Researcher: How can a small helical binder cover greasy side chains while also satisfying the polar groups beside them? That is the problem posed by this site on a DinB family protein from the Bacteroidota/Chlorobiota group.

Target sequence: MKKSIYQSQLMFNMNERLFLNALEGLTDDQTRERLSDHNNPLIWIATHTVWARYNALTFLGQPAKNPFEGMFEKFKAYDPADKYPTLDVVKEEWKKASTLLKSALEAVTEEQLAADSPLKSPIGDFTNGGTIAFLAQHESYDIGQIGFLKKYYTSKAMAY

Starting binder, 64 residues: SKREERIEALRKEIKLLSIMLDILFTNPDDNSGGDLSEEQEEQKEEGLKKKAEVEKKLEEELKK

Backbone model:
Amino acid sequence: MKKSIYQSQLMFNMNERLFLNALEGLTDDQTRERLSDHNNPLIWIATHTVWARYNALTFLGQPAKNPFEGMFEKFKAYDPADKYPTLDVVKEEWKKASTLLKSALEAVTEEQLAADSPLKSPIGDFTNGGTIAFLAQHESYDIGQIGFLKKYYTSKAMAY
Amino acid sequence: SKREERIEALRKEIKLLSIMLDILFTNPDDNSGGDLSEEQEEQKEEGLKKKAEVEKKLEEELKK
């Protein structure tokens, strides 16, 4: 267990179950609804969350084929003409990405974690360990939005 | 070859920078990426500049 990312690993592990809990009880139709013409639909957010986990693997030096490659690159906005996956596909890919991320976080070295990150992040710690913490925070933010929409559409809060 | 190794290293660096820019500077509440703070916009611009510098190095290697 690397001390510099211990809390981040706990967040990723907790988020693994929370993401699935946030999707419970939703229909594919509900995930495609929008609260307004300037809100992202739930399916965009959920797909983006999985896409980000696959990209975290590349950051950690353990790349895997991102099933949603092309959907979000270059700050791509939601486009209603795009085809988004079903919830079942999102859940399946989440589980695969989560297994790979757990292994990648266990494999990363203290030397890699202490090195400067290629880019600065809003977290304010510019090491690779700091970037990992930002990724965990960013993911938690996405899951919070999914949980809000889940309660909105199903009248039931996500399990926590 | 050494040239092929340098080219591959540059391509990997560009890919990593691209992934990080997308992850670090996309606001999931804003499907346009436009709701960044002034500090985040500066960090994004700095990152885009760094990526462009590596892309220029790759272009130069490919011309050799």

Modeller: Every structure and binding outcome here comes from computation rather than experiment. Each mutant is built on the running best and compared with it.

Researcher: What is the verdict on Lys44 to Asn with Glu46 to Asp, in the binder's second helix?

Modeller: Detrimental, by prediction. Lys44 lies against the target's Phe75, which the shorter Asn hardly reaches. Position 46 makes no lasting contact either way, so lost cover of that ring is the likelier cause.

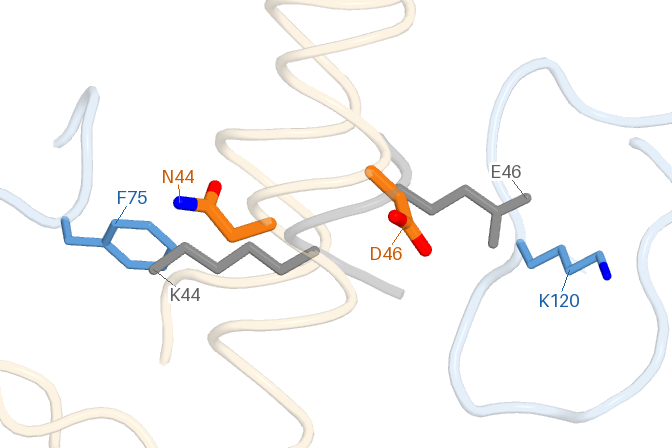
Lys44 to Asn and Glu46 to Asp near Phe75 and Lys120, with old side chains gray, new ones orange and target residues blue. In every panel, a dashed line is a polar contact in that particular model; the text goes by what most predictions agree on, which may be fewer bonds.

Researcher: Is Leu16 to Arg in the first helix, with Asp30 to Tyr in the loop, favourable or unfavourable?

Modeller: Neither; it is predicted to be neutral. Arg keeps Leu's packing on target Phe59 and Pro118 and adds a hydrogen bond to Asn128. Tyr30 finds no steady partner.

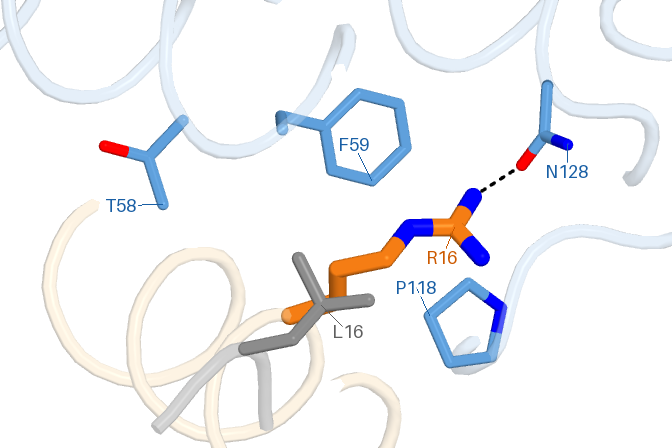
Leu16 to Arg beside target Phe59, Pro118 and Asn128.

Researcher: Is binding preserved, improved or reduced by Leu24 to Asp with Phe25 to Tyr, ending the first helix?

Modeller: Reduced, in the model. Leu24 covers target Leu119, Ser121 and Phe134, whereas Asp meets only Pro122. Tyr25 settles onto target Phe75, but a charge in greasy surroundings plausibly outweighs that.

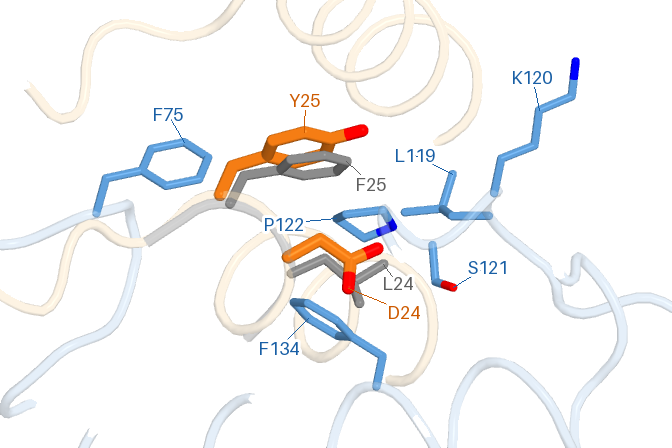
Leu24 to Asp and Phe25 to Tyr among target Phe75, Leu119, Pro122 and Phe134.

Researcher: Would Asn31 to Arg in the loop, with Glu46 to Ile, make the binder hold any differently?

Modeller: Essentially no differently, as predicted. Arg rests on target Trp44 where Asn only skims the surface, while position 46 stays out of contact.

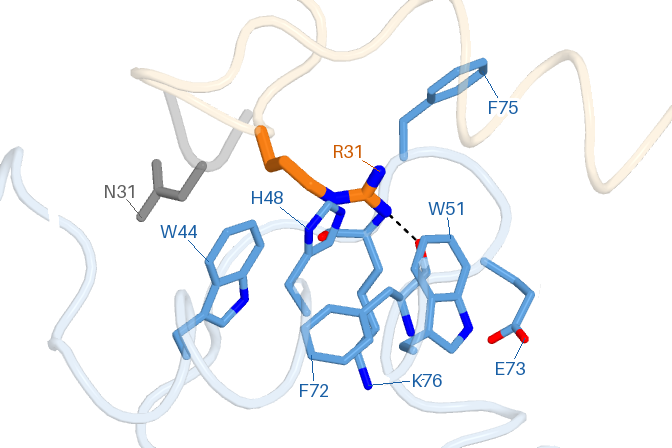
Asn31 to Arg near target Trp44.

Researcher: Is binding impaired by Ser32 to Arg, also in the loop?

Modeller: No, predicted binding is preserved. Ser only brushes target Ala77 and Arg has no stable contact, so the position seems to contribute little.

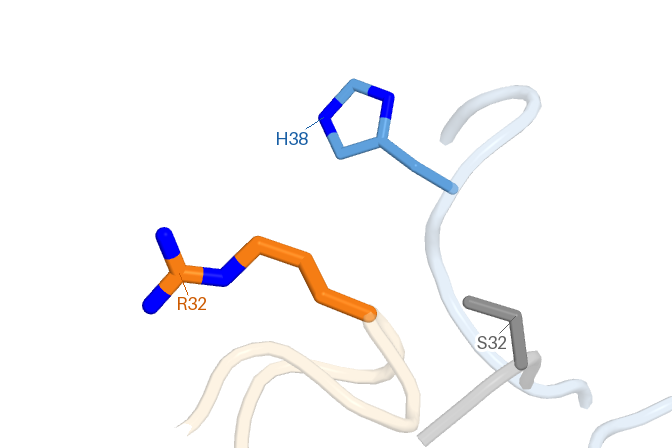
Ser32 to Arg near target His38, with the old binder laid onto the new pose.

Researcher: Would Gln43 to Lys with Glu46 to Asp, in the second helix, tighten or loosen the grip?

Modeller: Neither, the model suggests. Gln and Lys both merely graze target Lys120. Asp46 is tolerated here, which further implicates Asn44 in the earlier loss.

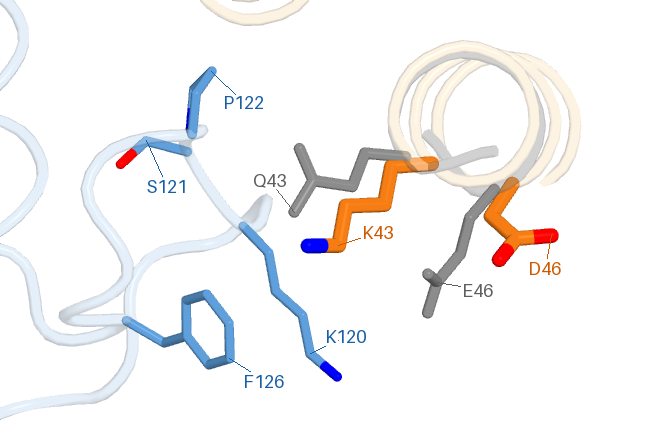
Gln43 to Lys and Glu46 to Asp near target Lys120, Ser121 and Pro122.

Researcher: Your verdict on Asn27 to Gly with Ser32 to Gly, in the loop?

Modeller: Neutral, as computed. Position 27 trades a glancing contact with target Tyr141 for equally faint ones with Asn40 and Trp44, and position 32 remains peripheral.

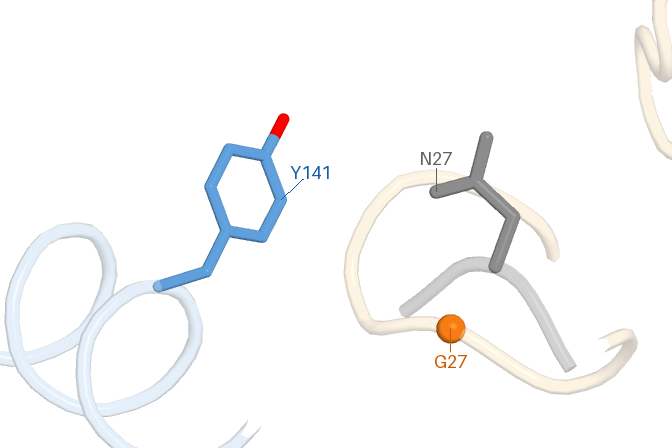
Asn27 to Gly near target Tyr141.

Researcher: Are the loop mutations Pro28 to Trp and Asp29 to Thr favourable or unfavourable together?

Modeller: Neither, by prediction. Trp packs on target His138 and Tyr141 but lacks Pro's backbone hydrogen bond to Asn40, and Thr loses Asp's bond to Tyr141. Added packing may offset the lost bonds.

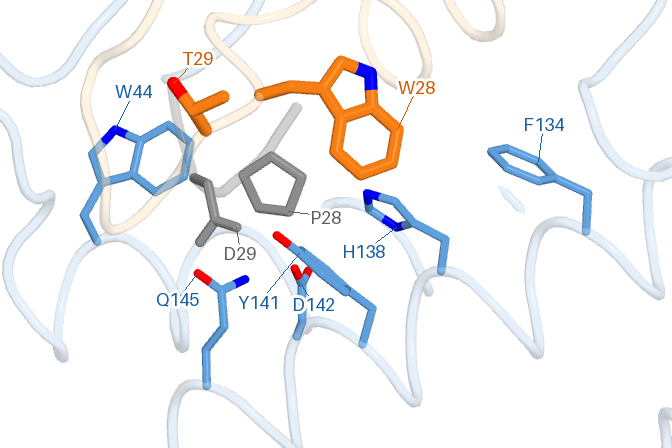
Pro28 to Trp and Asp29 to Thr beside target His138, Tyr141 and Gln145.

Researcher: Does Asn27 to Pro with Asp30 to Gly, in that loop, preserve, improve or reduce binding?

Modeller: Predicted binding improves, making this the running best. Both new residues hardly touch the target, though binder Thr26 now meets target Trp44, and binder Leu24 moves from Leu119 to Pro122. Pro restricts the backbone and Gly permits unusual turns, so loop shape may explain it, but neither can be credited alone.

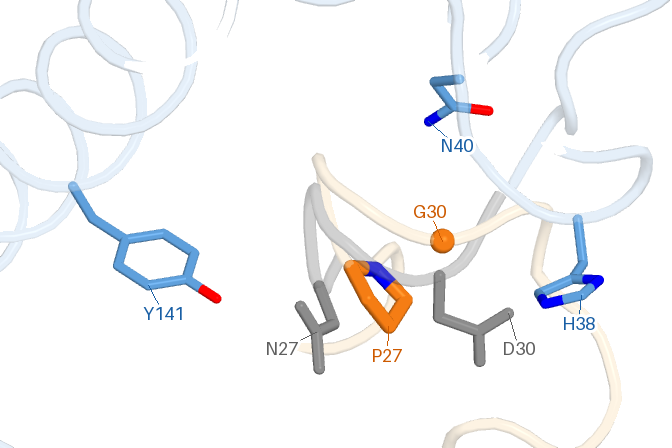
Asn27 to Pro and Asp30 to Gly near target His38, Asn40 and Tyr141.

Researcher: Would Lys44 to Met leave the binder holding any differently?

Modeller: Yes, more weakly, the model predicts. Met still packs on target Phe75, so contacts don't explain the loss. With Asn also disfavoured, Lys's combination of length and charge may matter.

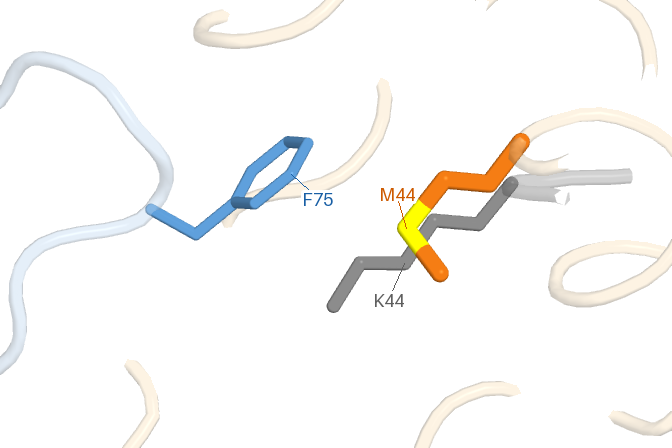
Lys44 to Met against target Phe75.

Researcher: Is binding impaired by Pro28 to Ser?

Modeller: Not at all; predicted binding is enhanced, and this becomes the running best. Ser keeps the backbone bond to target Asn40 and replaces packing on Tyr141 and Asp142 with hydrogen bonds to Asp142 and Gln145. A small hydroxyl seems to suit this polar patch.

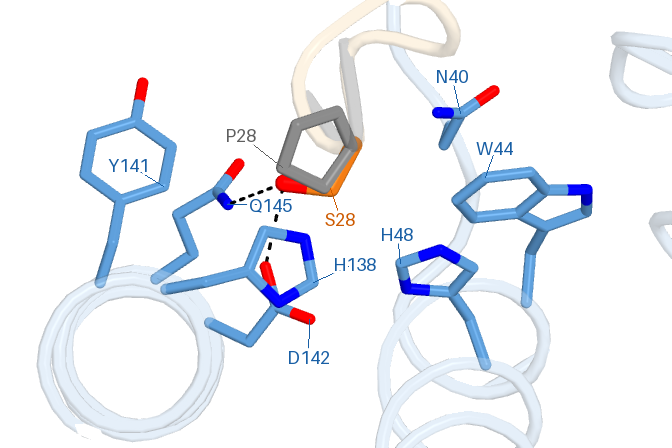
Pro28 to Ser beside target Asn40, Asp142 and Gln145.

Researcher: Would Met20 to Leu in the first helix, with Ser32 to Phe, tighten or loosen the grip?

Modeller: Loosen it greatly, by prediction. Leu keeps target Pro118 and Leu119 but exchanges Thr131 for Phe59. Binder Ile23 and Leu24 lose target Phe134 and Pro122 respectively, while Phe32 finds no partner. The helix may sit less well, though either mutation could be responsible.

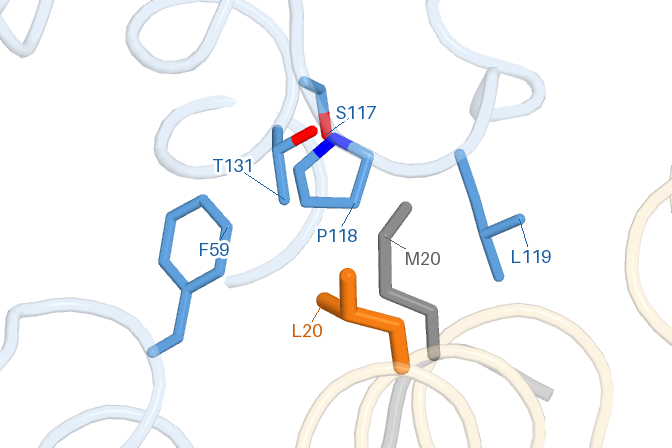
Met20 to Leu among target Phe59, Pro118, Leu119 and Thr131.

Researcher: And the verdict on Asp22 to Val in the first helix, with Asn31 to Phe?

Modeller: Detrimental, in the model. Asp22 hydrogen-bonds to the target backbone at Lys74 and Phe75. Val packs nearby but cannot make those bonds, which probably costs more than Phe31 gains against target Leu35 and Phe148.

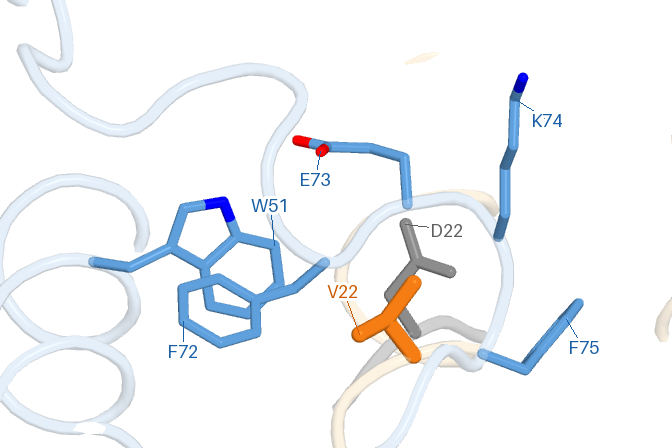
Asp22 to Val beside target Trp51, Glu73, Lys74 and Phe75.

Researcher: Is Leu16 to Met with Leu17 to Met, in the first helix, favourable or unfavourable?

Modeller: Favourable, as predicted, and it becomes the running best. Met16 keeps target Phe59 and Pro118 while losing Thr58, and Met17 keeps Pro118 and Leu119. Binder Ile19 and Met20 now also reach Phe59. Flexible, unbranched side chains may let this face settle, though their separate contributions are unknown.

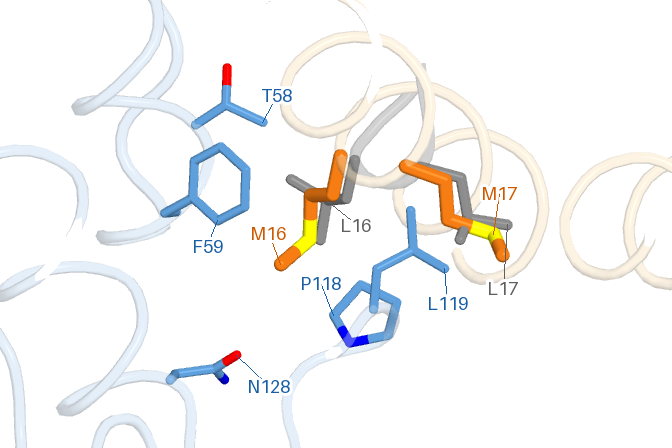
Leu16 to Met and Leu17 to Met against target Phe59, Pro118 and Leu119.

Researcher: Is binding preserved, improved or reduced by Ile19 to Val with Leu21 to Phe, along that helix?

Modeller: Reduced, according to the prediction. The shorter Val loses target Thr58, and the bulkier Phe keeps Phe75 but loses Leu119. Both stay hydrophobic, so shape seems to matter too.

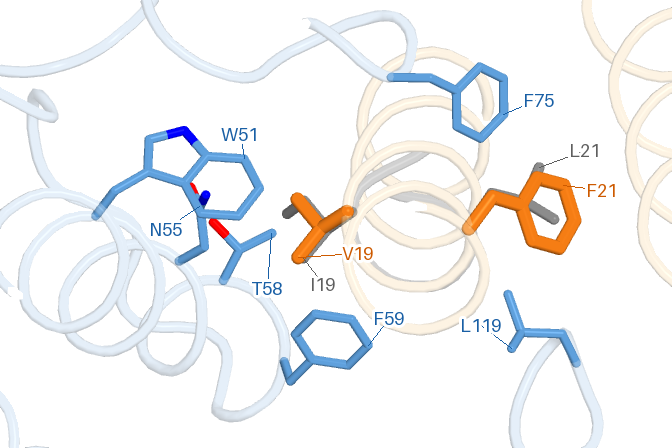
Ile19 to Val and Leu21 to Phe among target Thr58, Phe59, Phe75 and Leu119.

Researcher: Would Ile23 to Thr with Leu24 to Pro change how the binder holds?

Modeller: Yes, it is expected to bind far more weakly. Thr loses target Trp51. Pro keeps Leu's partners, Pro122 and Phe134, but lacks the amide hydrogen a helix uses. Distortion could explain why binder Asp22 and Asp29 lose their bonds to the target backbone at Phe75 and Asn40.

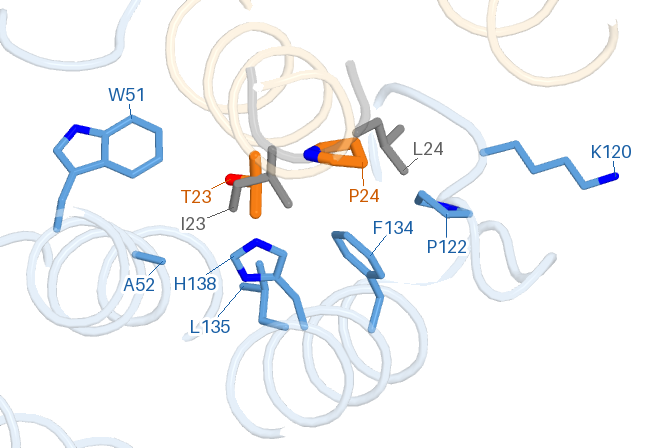
Ile23 to Thr and Leu24 to Pro among target Trp51, Pro122, Phe134 and His138.

Researcher: Is binding impaired by Met20 to Leu, now with Leu48 to Met in the second helix?

Modeller: No, it is predicted to be preserved. Leu20 keeps target Phe59 and Thr131, swapping Ser121 for Leu119 and Phe134, and position 48 stays on Phe75. Leu20 can therefore fit, so its earlier large loss may reflect Phe32 or the different neighbours.

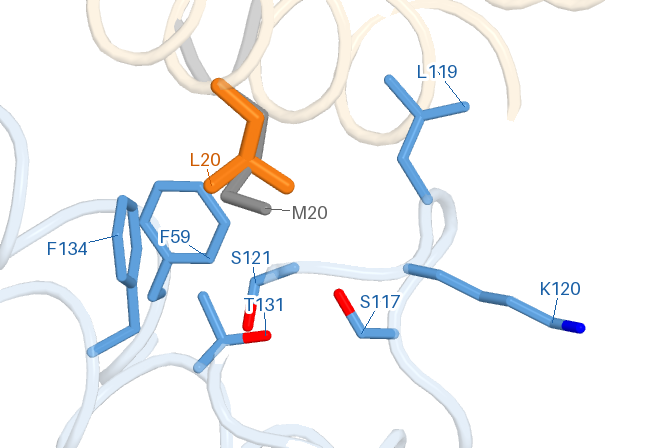
Met20 to Leu among target Phe59, Leu119, Thr131 and Phe134.

Researcher: Which design comes out best overall?

Modeller: The one carrying Leu16 to Met, Leu17 to Met, Asn27 to Pro, Pro28 to Ser and Asp30 to Gly. Its predicted binding is far better than the start's, with a confidently modelled interface.

Final binder: SKREERIEALRKEIKMMSIMLDILFTPSDGNSGGDLSEEQEEQKEEGLKKKAEVEKKLEEELKK

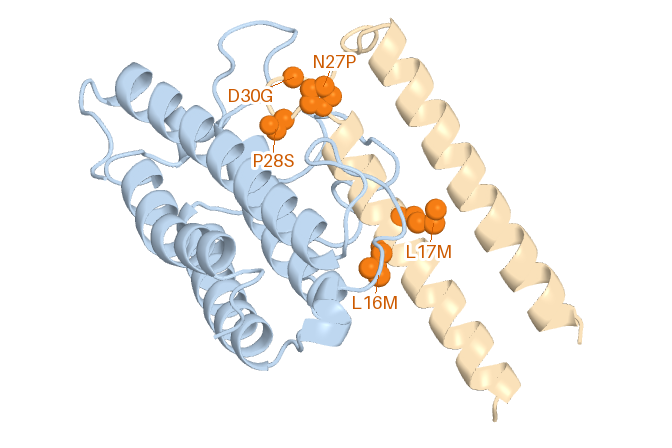
The final complex, with the target pale blue, the binder pale orange and side chains changed from the start as orange spheres.

Researcher: So what does this target want from a binder?

Modeller: The predictions favour a hydrophobic first helix. Met at binder positions 16 and 17 covers target Phe59, Pro118 and Leu119, supported by Ile19, Met or Leu at 20, and Leu21. Binder Ile23 and Leu24 cover target Trp51, Pro122 and Phe134, while Lys44 lies on target Phe75.

They also favour well-placed polar groups: binder Asp22 for the target backbone at Lys74 and Phe75, and Ser28 for target Asp142 and Gln145, in a loop containing Pro27 and Gly30.

Judging partly from paired mutations, avoid charge or Pro at binder position 24, shrinking 19 or 23, enlarging 21, and replacing Asp22 or Lys44. Changes at 43 and 46 are predicted to offer little.